This page follows a nanobody (VHH) designed against a bacterial mRNA interferase, an enzyme that cuts messenger RNA. The structures and the verdicts on binding are all computed by a structure prediction model; nothing here has been measured in the lab.

Target, mRNA interferase: MVVKYTPKQKDIVYVDFNPTKGHEQKGYRPAVVISTDTFNKFTKMVIVCPITSNTKEFPTHYLLKETKQVTGSVLCEHIRSIDYEDRKVKFVEKMTDNDFSYVMSLLEACLSE

Starting nanobody: QVQLQESGGGLVQAGGSLRLSCAASGRVFRIQAMGWFRQAPGKEREFVATIQRSSGSTYYTDSVKGRFTISRDNAKNTVYLQMNSLKPDDTAVYYCAASRFNFTKDGNPSYANYWGQGTQVTVSS

A model of the two together, with the target as the first chain:
Amino acid sequence: MVVKYTPKQKDIVYVDFNPTKGHEQKGYRPAVVISTDTFNKFTKMVIVCPITSNTKEFPTHYLLKETKQVTGSVLCEHIRSIDYEDRKVKFVEKMTDNDFSYVMSLLEACLSE
Amino acid sequence: QVQLQESGGGLVQAGGSLRLSCAASGRVFRIQAMGWFRQAPGKEREFVATIQRSSGSTYYTDSVKGRFTISRDNAKNTVYLQMNSLKPDDTAVYYCAASRFNFTKDGNPSYANYWGQGTQVTVSS
Repeated sequence: MVVKYTPKQKDIVYVDFNPTKGHEQKGYRPAVVISTDTFNKFTKMVIVCPITSNTKEFPTHYLLKETKQVTGSVLCEHIRSIDYEDRKVKFVEKMTDNDFSYVMSLLEACLSE
Repeated sequence: QVQLQESGGGLVQAGGSLRLSCAASGRVFRIQAMGWFRQAPGKEREFVATIQRSSGSTYYTDSVKGRFTISRDNAKNTVYLQMNSLKPDDTAVYYCAASRFNFTKDGNPSYANYWGQGTQVTVSS
């Protein structure tokens, strides 16, 4: 029996958010898994924030500091859910607790007064 | 909550230096950025300098570039403003501010969630 990858919180993954017609984009884009392991297992979905190599300043963007493979900024305002079984999701690395705490703090600021 | 306490203000001769400090306490994990604003009598509060907590990126208003330096000590949850080559026009109440978001280059005070009570800086000619 082949064990399938089940995304876990703080995993950085590649996921295909497209296709987008009339728009030349390369393959997978990186994202960080925000949702808990329990949520992911129960729903067969993950809640993610995309990561972009365009590190222009914006109040809700977090510039990654401690990742080893992925560089760029987490787009906290672009949080979204995806079905990870229908979209091919590939593990890259786990985000450090330090980077993740900043991401979660920005998300909290977006979502609660 | 987050509380901010400024210190280091005072009277100084033109050309002199001062170092302001701002210590944050309480739920400091909420802070993404900190900065300094100032208000001279009869004028609106204006942006001076900001620093982002994680990246260390800094922004300055044009009139202080090259003279003022903002820095941060993460272990103490404290930011500093080193003010050199002070001019009478720098006379103001200096306010520490903290934001749950990262500040942008324009230093928009609308992003500030927490303010200190202010410290007076007076530069005599």

In the modelled complex, the nanobody sits on a surface formed by the target's C-terminal helix and tail (S101 to E113) and a nearby loop and strand (E57 to K65). CDR1 lies over the helix: binder R30 forms a salt bridge with target E108, Q32 hydrogen-bonds to S105 and the backbone of Y102 and packs on L106, and the backbone of F29 hydrogen-bonds to S105. In CDR2, S54 packs on Y102 and Y59 reaches E57. CDR3 spans both regions. Its R100 pairs with E108, F101 packs on P59, T60 and A109, and N102, T104 and Y111 gather around P59, while K105 contacts E57.

Each design below changes the incumbent, the best design so far. A change is carried forward only if the design becomes the new incumbent.

## Design 1: Y59→V and R100→Y

Changing Y59 in CDR2 to V and R100 in CDR3 to Y is predicted to be very harmful, so the incumbent stays. Y59 hydrogen-bonds to target E57 and packs on it. R100 forms a salt bridge with E108, packs on A109 and hydrogen-bonds to the backbone of S112. Neither new side chain is placed reliably in the model. A likely reason is that tyrosine has no positive charge to offer E108, though valine also gives up a polar group near E57, and the two effects can't be separated.

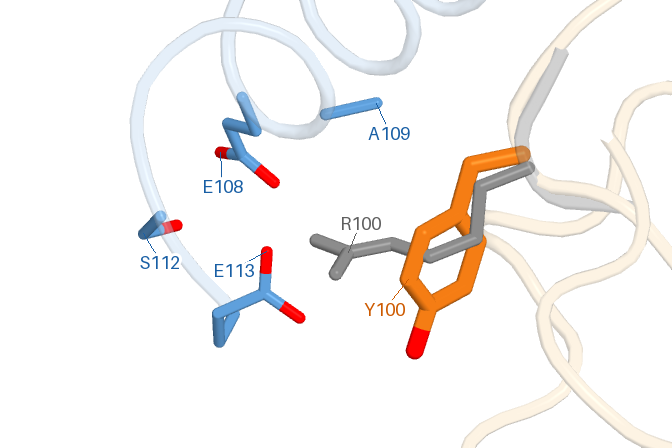
R100→Y in CDR3, with the old side chain in gray, the new one in orange and target residues E108, A109, S112 and E113 in blue. In every panel, a dashed line is a polar contact in that particular model; only those that persist from model to model count as bonds in the text.

## Design 2: N102→Y

This single change in CDR3 is predicted to be harmful, and N102 is kept. The asparagine packs on target P59, shares a backbone-to-backbone hydrogen bond with it, and uses its side chain to hydrogen-bond to the backbone of H61. The model gives no dependable position for Y102. Tyrosine is much larger, so it probably doesn't fit where the compact, polar asparagine did.

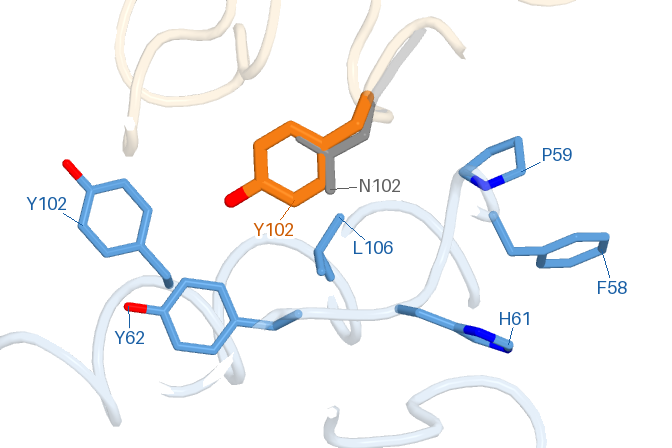
N102→Y in CDR3, near target residues F58, P59, H61, Y62, Y102 and L106.

## Design 3: R30→K and K105→A

With R30 in CDR1 changed to K and K105 in CDR3 changed to A, the design is predicted to be harmful. The incumbent is unchanged. R30 makes a salt bridge with target E108; K105 packs on E57 and hydrogen-bonds to it through its backbone. Lysine keeps the positive charge at position 30, so charge loss there can't be the explanation. Alanine does remove a charge near E57, but both new residues are poorly placed in the model and the cause stays open.

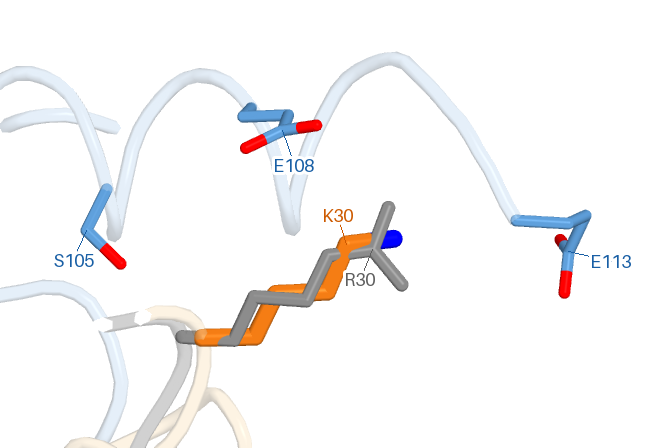
R30→K in CDR1, near target residues S105, E108 and E113.

## Design 4: R30→N and S54→Y

Here R30 becomes N in CDR1 and S54 becomes Y in CDR2. The pair is predicted to be harmful, and neither change is carried forward. R30 is the salt-bridge partner of target E108, while the small S54 packs on Y102. Asparagine is neutral and can't replace that salt bridge, which may account for part of the loss. The share due to tyrosine is unclear, as neither new side chain has a trustworthy position.

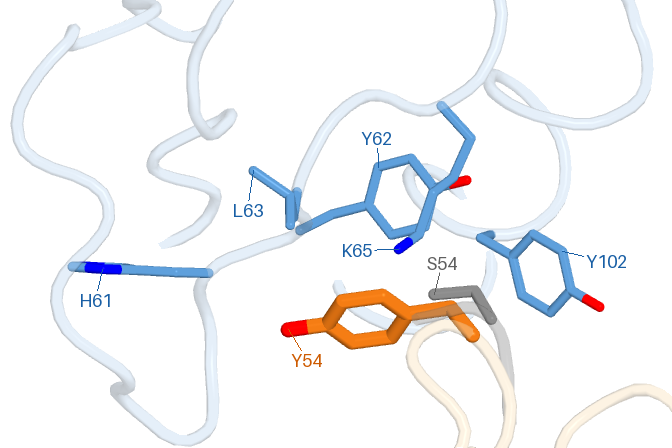
S54→Y in CDR2, near target residues H61, Y62, L63, K65 and Y102.

## Design 5: R30→W and R100→H

Changing R30 to W and R100 to H is predicted to be very harmful; the incumbent keeps both arginines. In the model, both pair with the same target residue, E108, one from CDR1 and the other from CDR3. Tryptophan is neutral and histidine is mostly uncharged at neutral pH, so the negative charge of E108 is probably left poorly matched. The new side chains themselves can't be placed with confidence.

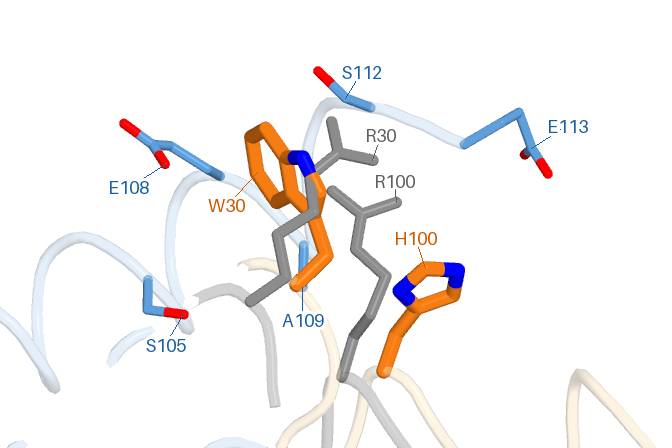
R30→W and R100→H, near target residues S105, E108, A109, S112 and E113.

## Design 6: R53→W and S54→G

This pair of neighboring CDR2 changes is predicted to be harmless, with about the same result as before, so the incumbent stays. R53 starts with only a marginal contact with target Y102, whereas W53 packs against it. G54 loses most of the packing S54 had on Y102, and the next residue, S55, now packs on L63. The aromatic contact gained at 53 may simply offset what is lost at 54.

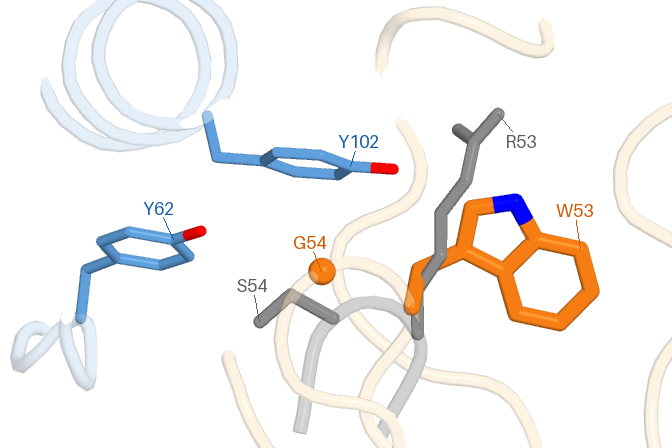
R53→W and S54→G in CDR2, near target residues Y62 and Y102.

## Design 7: R100→Y and N102→L

Two CDR3 changes, R100 to Y and N102 to L, are together predicted to be very harmful. The incumbent remains. R100 has its salt bridge with target E108, and N102 has its side-chain hydrogen bond to the backbone of H61. Tyrosine can't supply the charge, and leucine can't hydrogen-bond through its side chain, so lost polar contacts are a reasonable explanation. Neither replacement has a reliable modelled position.

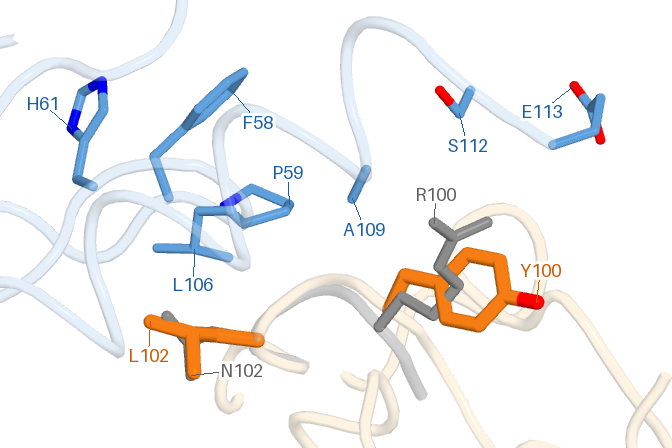
R100→Y and N102→L in CDR3, near target residues F58, P59, H61, L106, A109, S112 and E113.

## Design 8: Y59→D and R100→L

Y59 in CDR2 becomes D and R100 in CDR3 becomes L, which is predicted to be harmful. Both original residues are retained. Y59 contacts target E57, and R100 pairs with E108. Aspartate would bring a negative charge towards the negative E57, while leucine removes a positive charge from beside E108, so both changes plausibly worsen the charge match. The model doesn't settle where either new side chain goes.

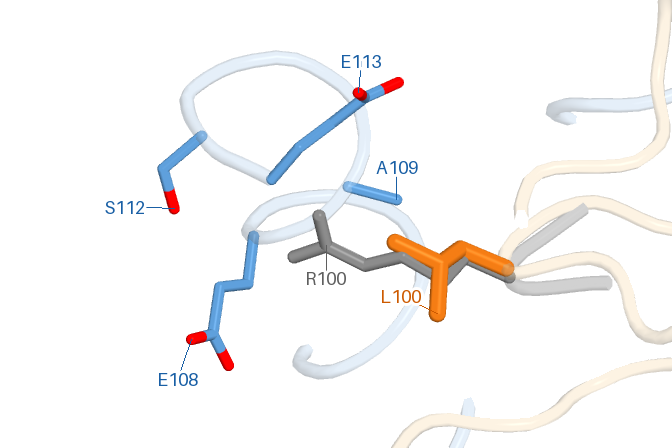
R100→L in CDR3, near target residues E108, A109, S112 and E113.

## Design 9: F101→V and F103→W

Two CDR3 changes, F101 to V and F103 to W, are predicted to be helpful. This design becomes the incumbent, and both are carried forward. F101 packs on target P59, T60 and A109; the smaller V101 still packs on P59 and now also on L106. Position 103 has no steady contact with the target before or after. K105 loses its contacts with E57, yet the design still improves. Valine may suit this greasy spot better, but the contacts don't show how the credit divides.

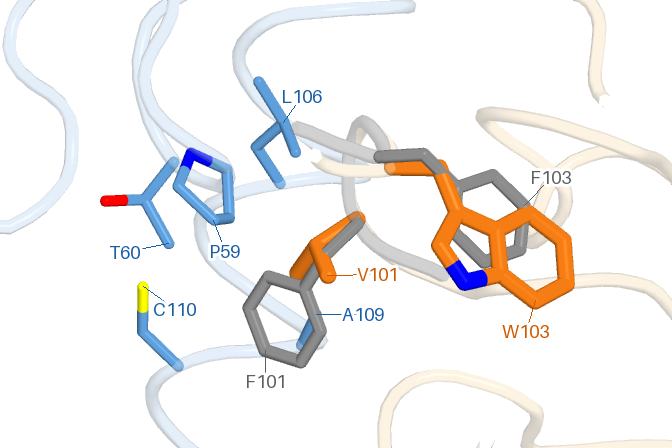
F101→V and F103→W in CDR3, near target residues P59, T60, L106, A109 and C110.

## Design 10: Q52→I

Changing Q52 in CDR2 to I is predicted to be helpful, and I52 joins the incumbent. Q52 makes only a marginal contact with target E57, and I52 makes no steady contact at all. Nearby, S54 loses a hydrogen bond to Y62. The contacts don't explain the gain; an effect within the nanobody itself is possible, but nothing here demonstrates it.

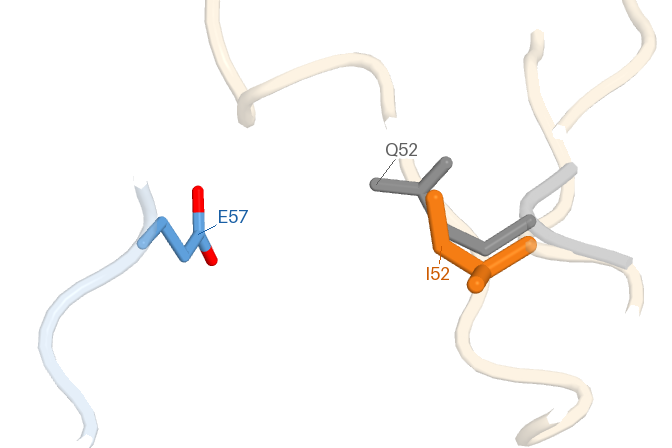
Q52→I in CDR2, near target residue E57.

## Design 11: S54→Y

On its own, S54 to Y in CDR2 is predicted to be very harmful, and the incumbent keeps its serine. S54 packs on target Y102. Y54 touches far more of the target, packing on Y62, L63, K65 and Y102. Over in CDR1, however, the F29 backbone loses its hydrogen bond to S105, and Q32 loses its bond to the backbone of Y102. The bulk of tyrosine may shift the nanobody enough to disturb CDR1.

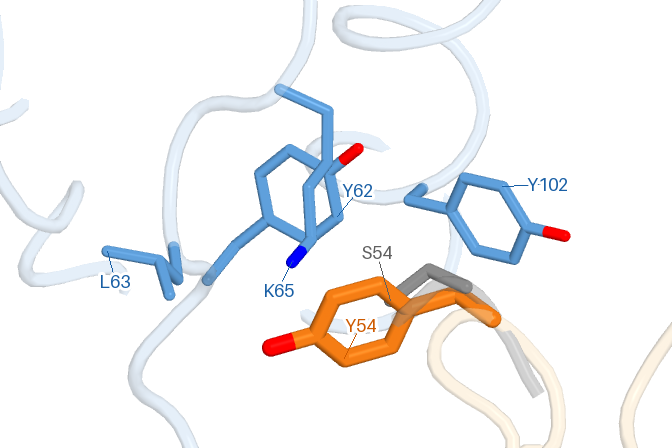
S54→Y in CDR2, near target residues Y62, L63, K65 and Y102.

## Design 12: Q32→N and T104→P

Q32 in CDR1 becomes N and T104 in CDR3 becomes P. Together they are predicted to be helpful, so both are carried into a new incumbent. N32 keeps the hydrogen bond to target S105 and the packing on L106 but gives up the bond to the Y102 backbone. P104 still packs on P59, though no longer on E57 and F58. Elsewhere, F29 now packs on M104 and S105, and R30 hydrogen-bonds to the backbone of E113. The closer CDR1 contacts may explain the gain, but which change brings them is unknown.

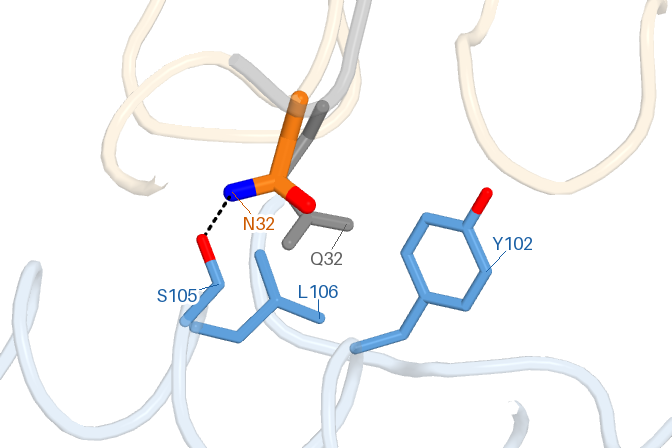
Q32→N in CDR1, near target residues Y102, S105 and L106.

## Design 13: F29→Y and Y111→R

F29 in CDR1 changes to Y and Y111 in CDR3 to R. The result is predicted to be harmful, and the incumbent stands. F29 packs on target M104, S105 and E108; Y29 keeps only the backbone hydrogen bond to S105. R111 makes little contact with P59, where Y111 had packed. R27 also loses its salt bridge with E108, and R30 its packing there. The loss of nonpolar and aromatic contact is a plausible cause, shared between the two positions.

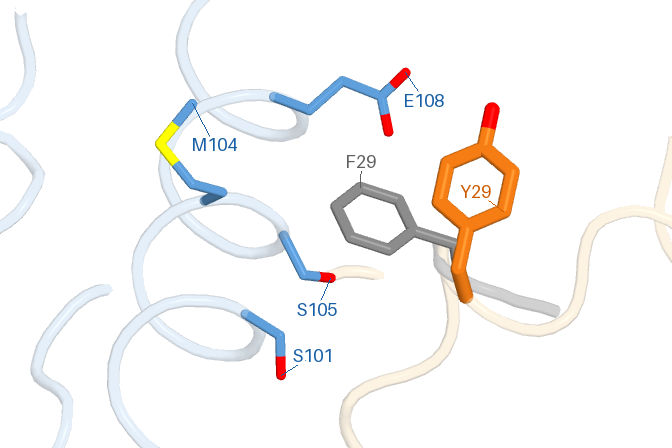
F29→Y in CDR1, near target residues S101, M104, S105 and E108.

## Design 14: F29→G and Y111→F

This time F29 becomes G and Y111 becomes F, a pair predicted to be harmful and not carried forward. G29 has no side chain to pack on target M104, S105 and E108, though its backbone still bonds to S105. F111 goes on packing against P59. The salt bridge between R100 and E108 disappears as well. The missing bulk at 29 probably matters, but the hydroxyl lost at 111 can't be ruled out.

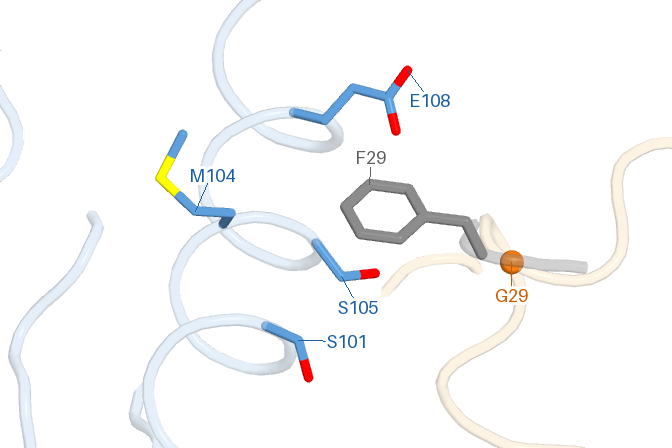
F29→G in CDR1, near target residues S101, M104, S105 and E108.

## Design 15: R100→F

R100 to F, made alone, is predicted to be very harmful. The arginine stays. It has a salt bridge with target E108, hydrogen bonds to the backbones of E108 and S112, and packing on A109; F100 retains only the packing. R30 picks up a hydrogen bond to the S112 backbone, but F29 no longer packs on M104 and S105. A neutral ring can't answer the charge of E108, which is the likeliest reason for the drop.

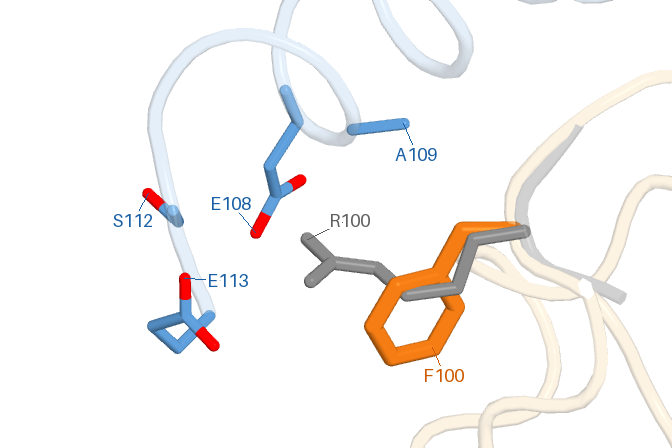
R100→F in CDR3, near target residues E108, A109, S112 and E113.

## Design 16: R53→Y and V101→A

Changing R53 in CDR2 to Y and V101 in CDR3 to A is predicted to be very harmful, and the incumbent is kept. R53 now packs on target Y102, and V101 packs on P59. Alanine offers less nonpolar surface than valine, which may weaken the contact with P59. Neither new side chain is confidently placed, and the role of Y53 can't be isolated.

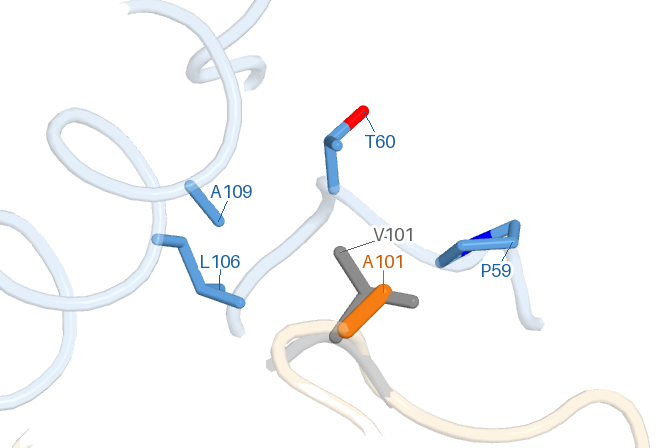
V101→A in CDR3, near target residues P59, T60, L106 and A109.

## Design 17: Y111→T

This single CDR3 change is predicted to be harmful, so Y111 remains. The tyrosine packs on target P59, while T111 makes no steady contact with the target. Threonine is smaller and lacks an aromatic ring, so it probably leaves that side of P59 uncovered.

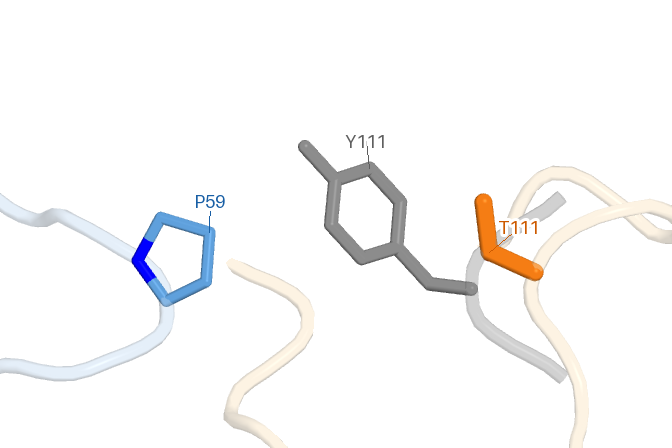
Y111→T in CDR3, near target residue P59.

## Design 18: S55→L and R100→L

S55 in CDR2 and R100 in CDR3 both become L, which is predicted to be very harmful. The incumbent is unchanged. Position 55 makes only slight contact with target K65 either way. L100 packs on E113 but loses the salt bridge with E108 and the hydrogen bonds to the backbones of E108 and S112. F29 also loses its contacts with M104 and S105. The missing charge at 100 is again the plainest explanation.

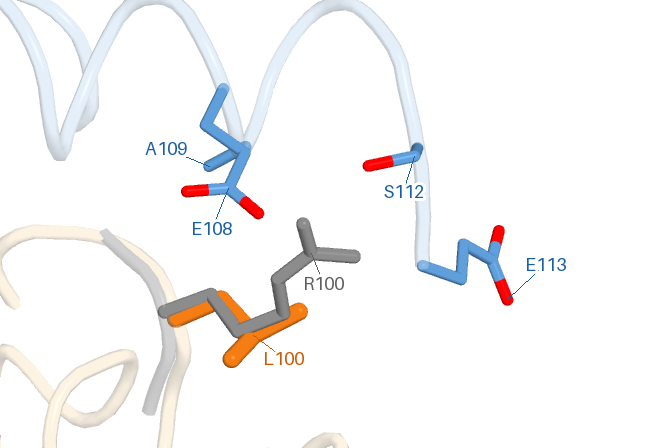
R100→L in CDR3, near target residues E108, A109, S112 and E113.

## What this target wants from a binder

The overall best is the design with Q32→N, Q52→I, F101→V, F103→W and T104→P, predicted to bind far better than the starting nanobody.

Final nanobody: QVQLQESGGGLVQAGGSLRLSCAASGRVFRINAMGWFRQAPGKEREFVATIIRSSGSTYYTDSVKGRFTISRDNAKNTVYLQMNSLKPDDTAVYYCAASRVNWPKDGNPSYANYWGQGTQVTVSS

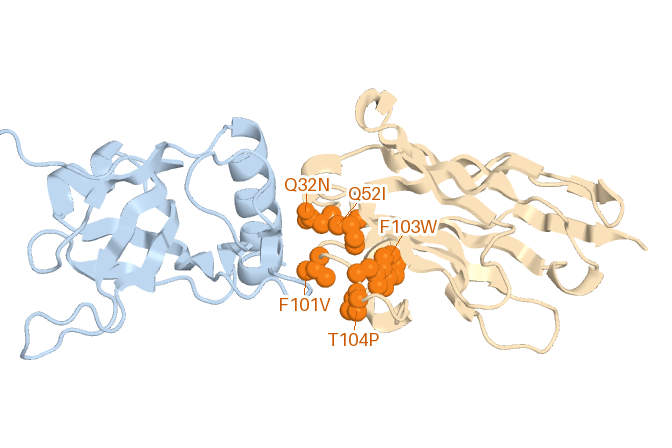
The whole final complex, with the target in pale blue, the binder in pale orange and the side chains that differ from the start as orange spheres.

The predictions favor positive charge facing target E108. R100 is the clearest case: tyrosine, histidine, leucine and phenylalanine all do worse there, and phenylalanine does so alone. R27 and R30 also pair with E108 in the final model, but R30 was only ever changed alongside another residue, so its own weight is uncertain.

Around P59, the predictions favor a close-fitting mix. Position 102 wants a compact polar residue, and asparagine beats tyrosine there. Position 111 appears to want an aromatic ring, since threonine alone is harmful. Valine at 101 and proline at 104 belong to helpful pairs, so their separate value is unproven.

Over the helix, a small polar residue at 32 can hold S105, and phenylalanine at 29 looks worth keeping, although both of its replacements came with a change at 111. In CDR2, position 54 should stay small: tyrosine there adds contacts yet is very harmful. Isoleucine at 52 helps for reasons the contacts don't reveal.

The things to avoid are neutral residues at 100, bulk at 54 or 102, and the assumption that more contacts mean a better predicted binder.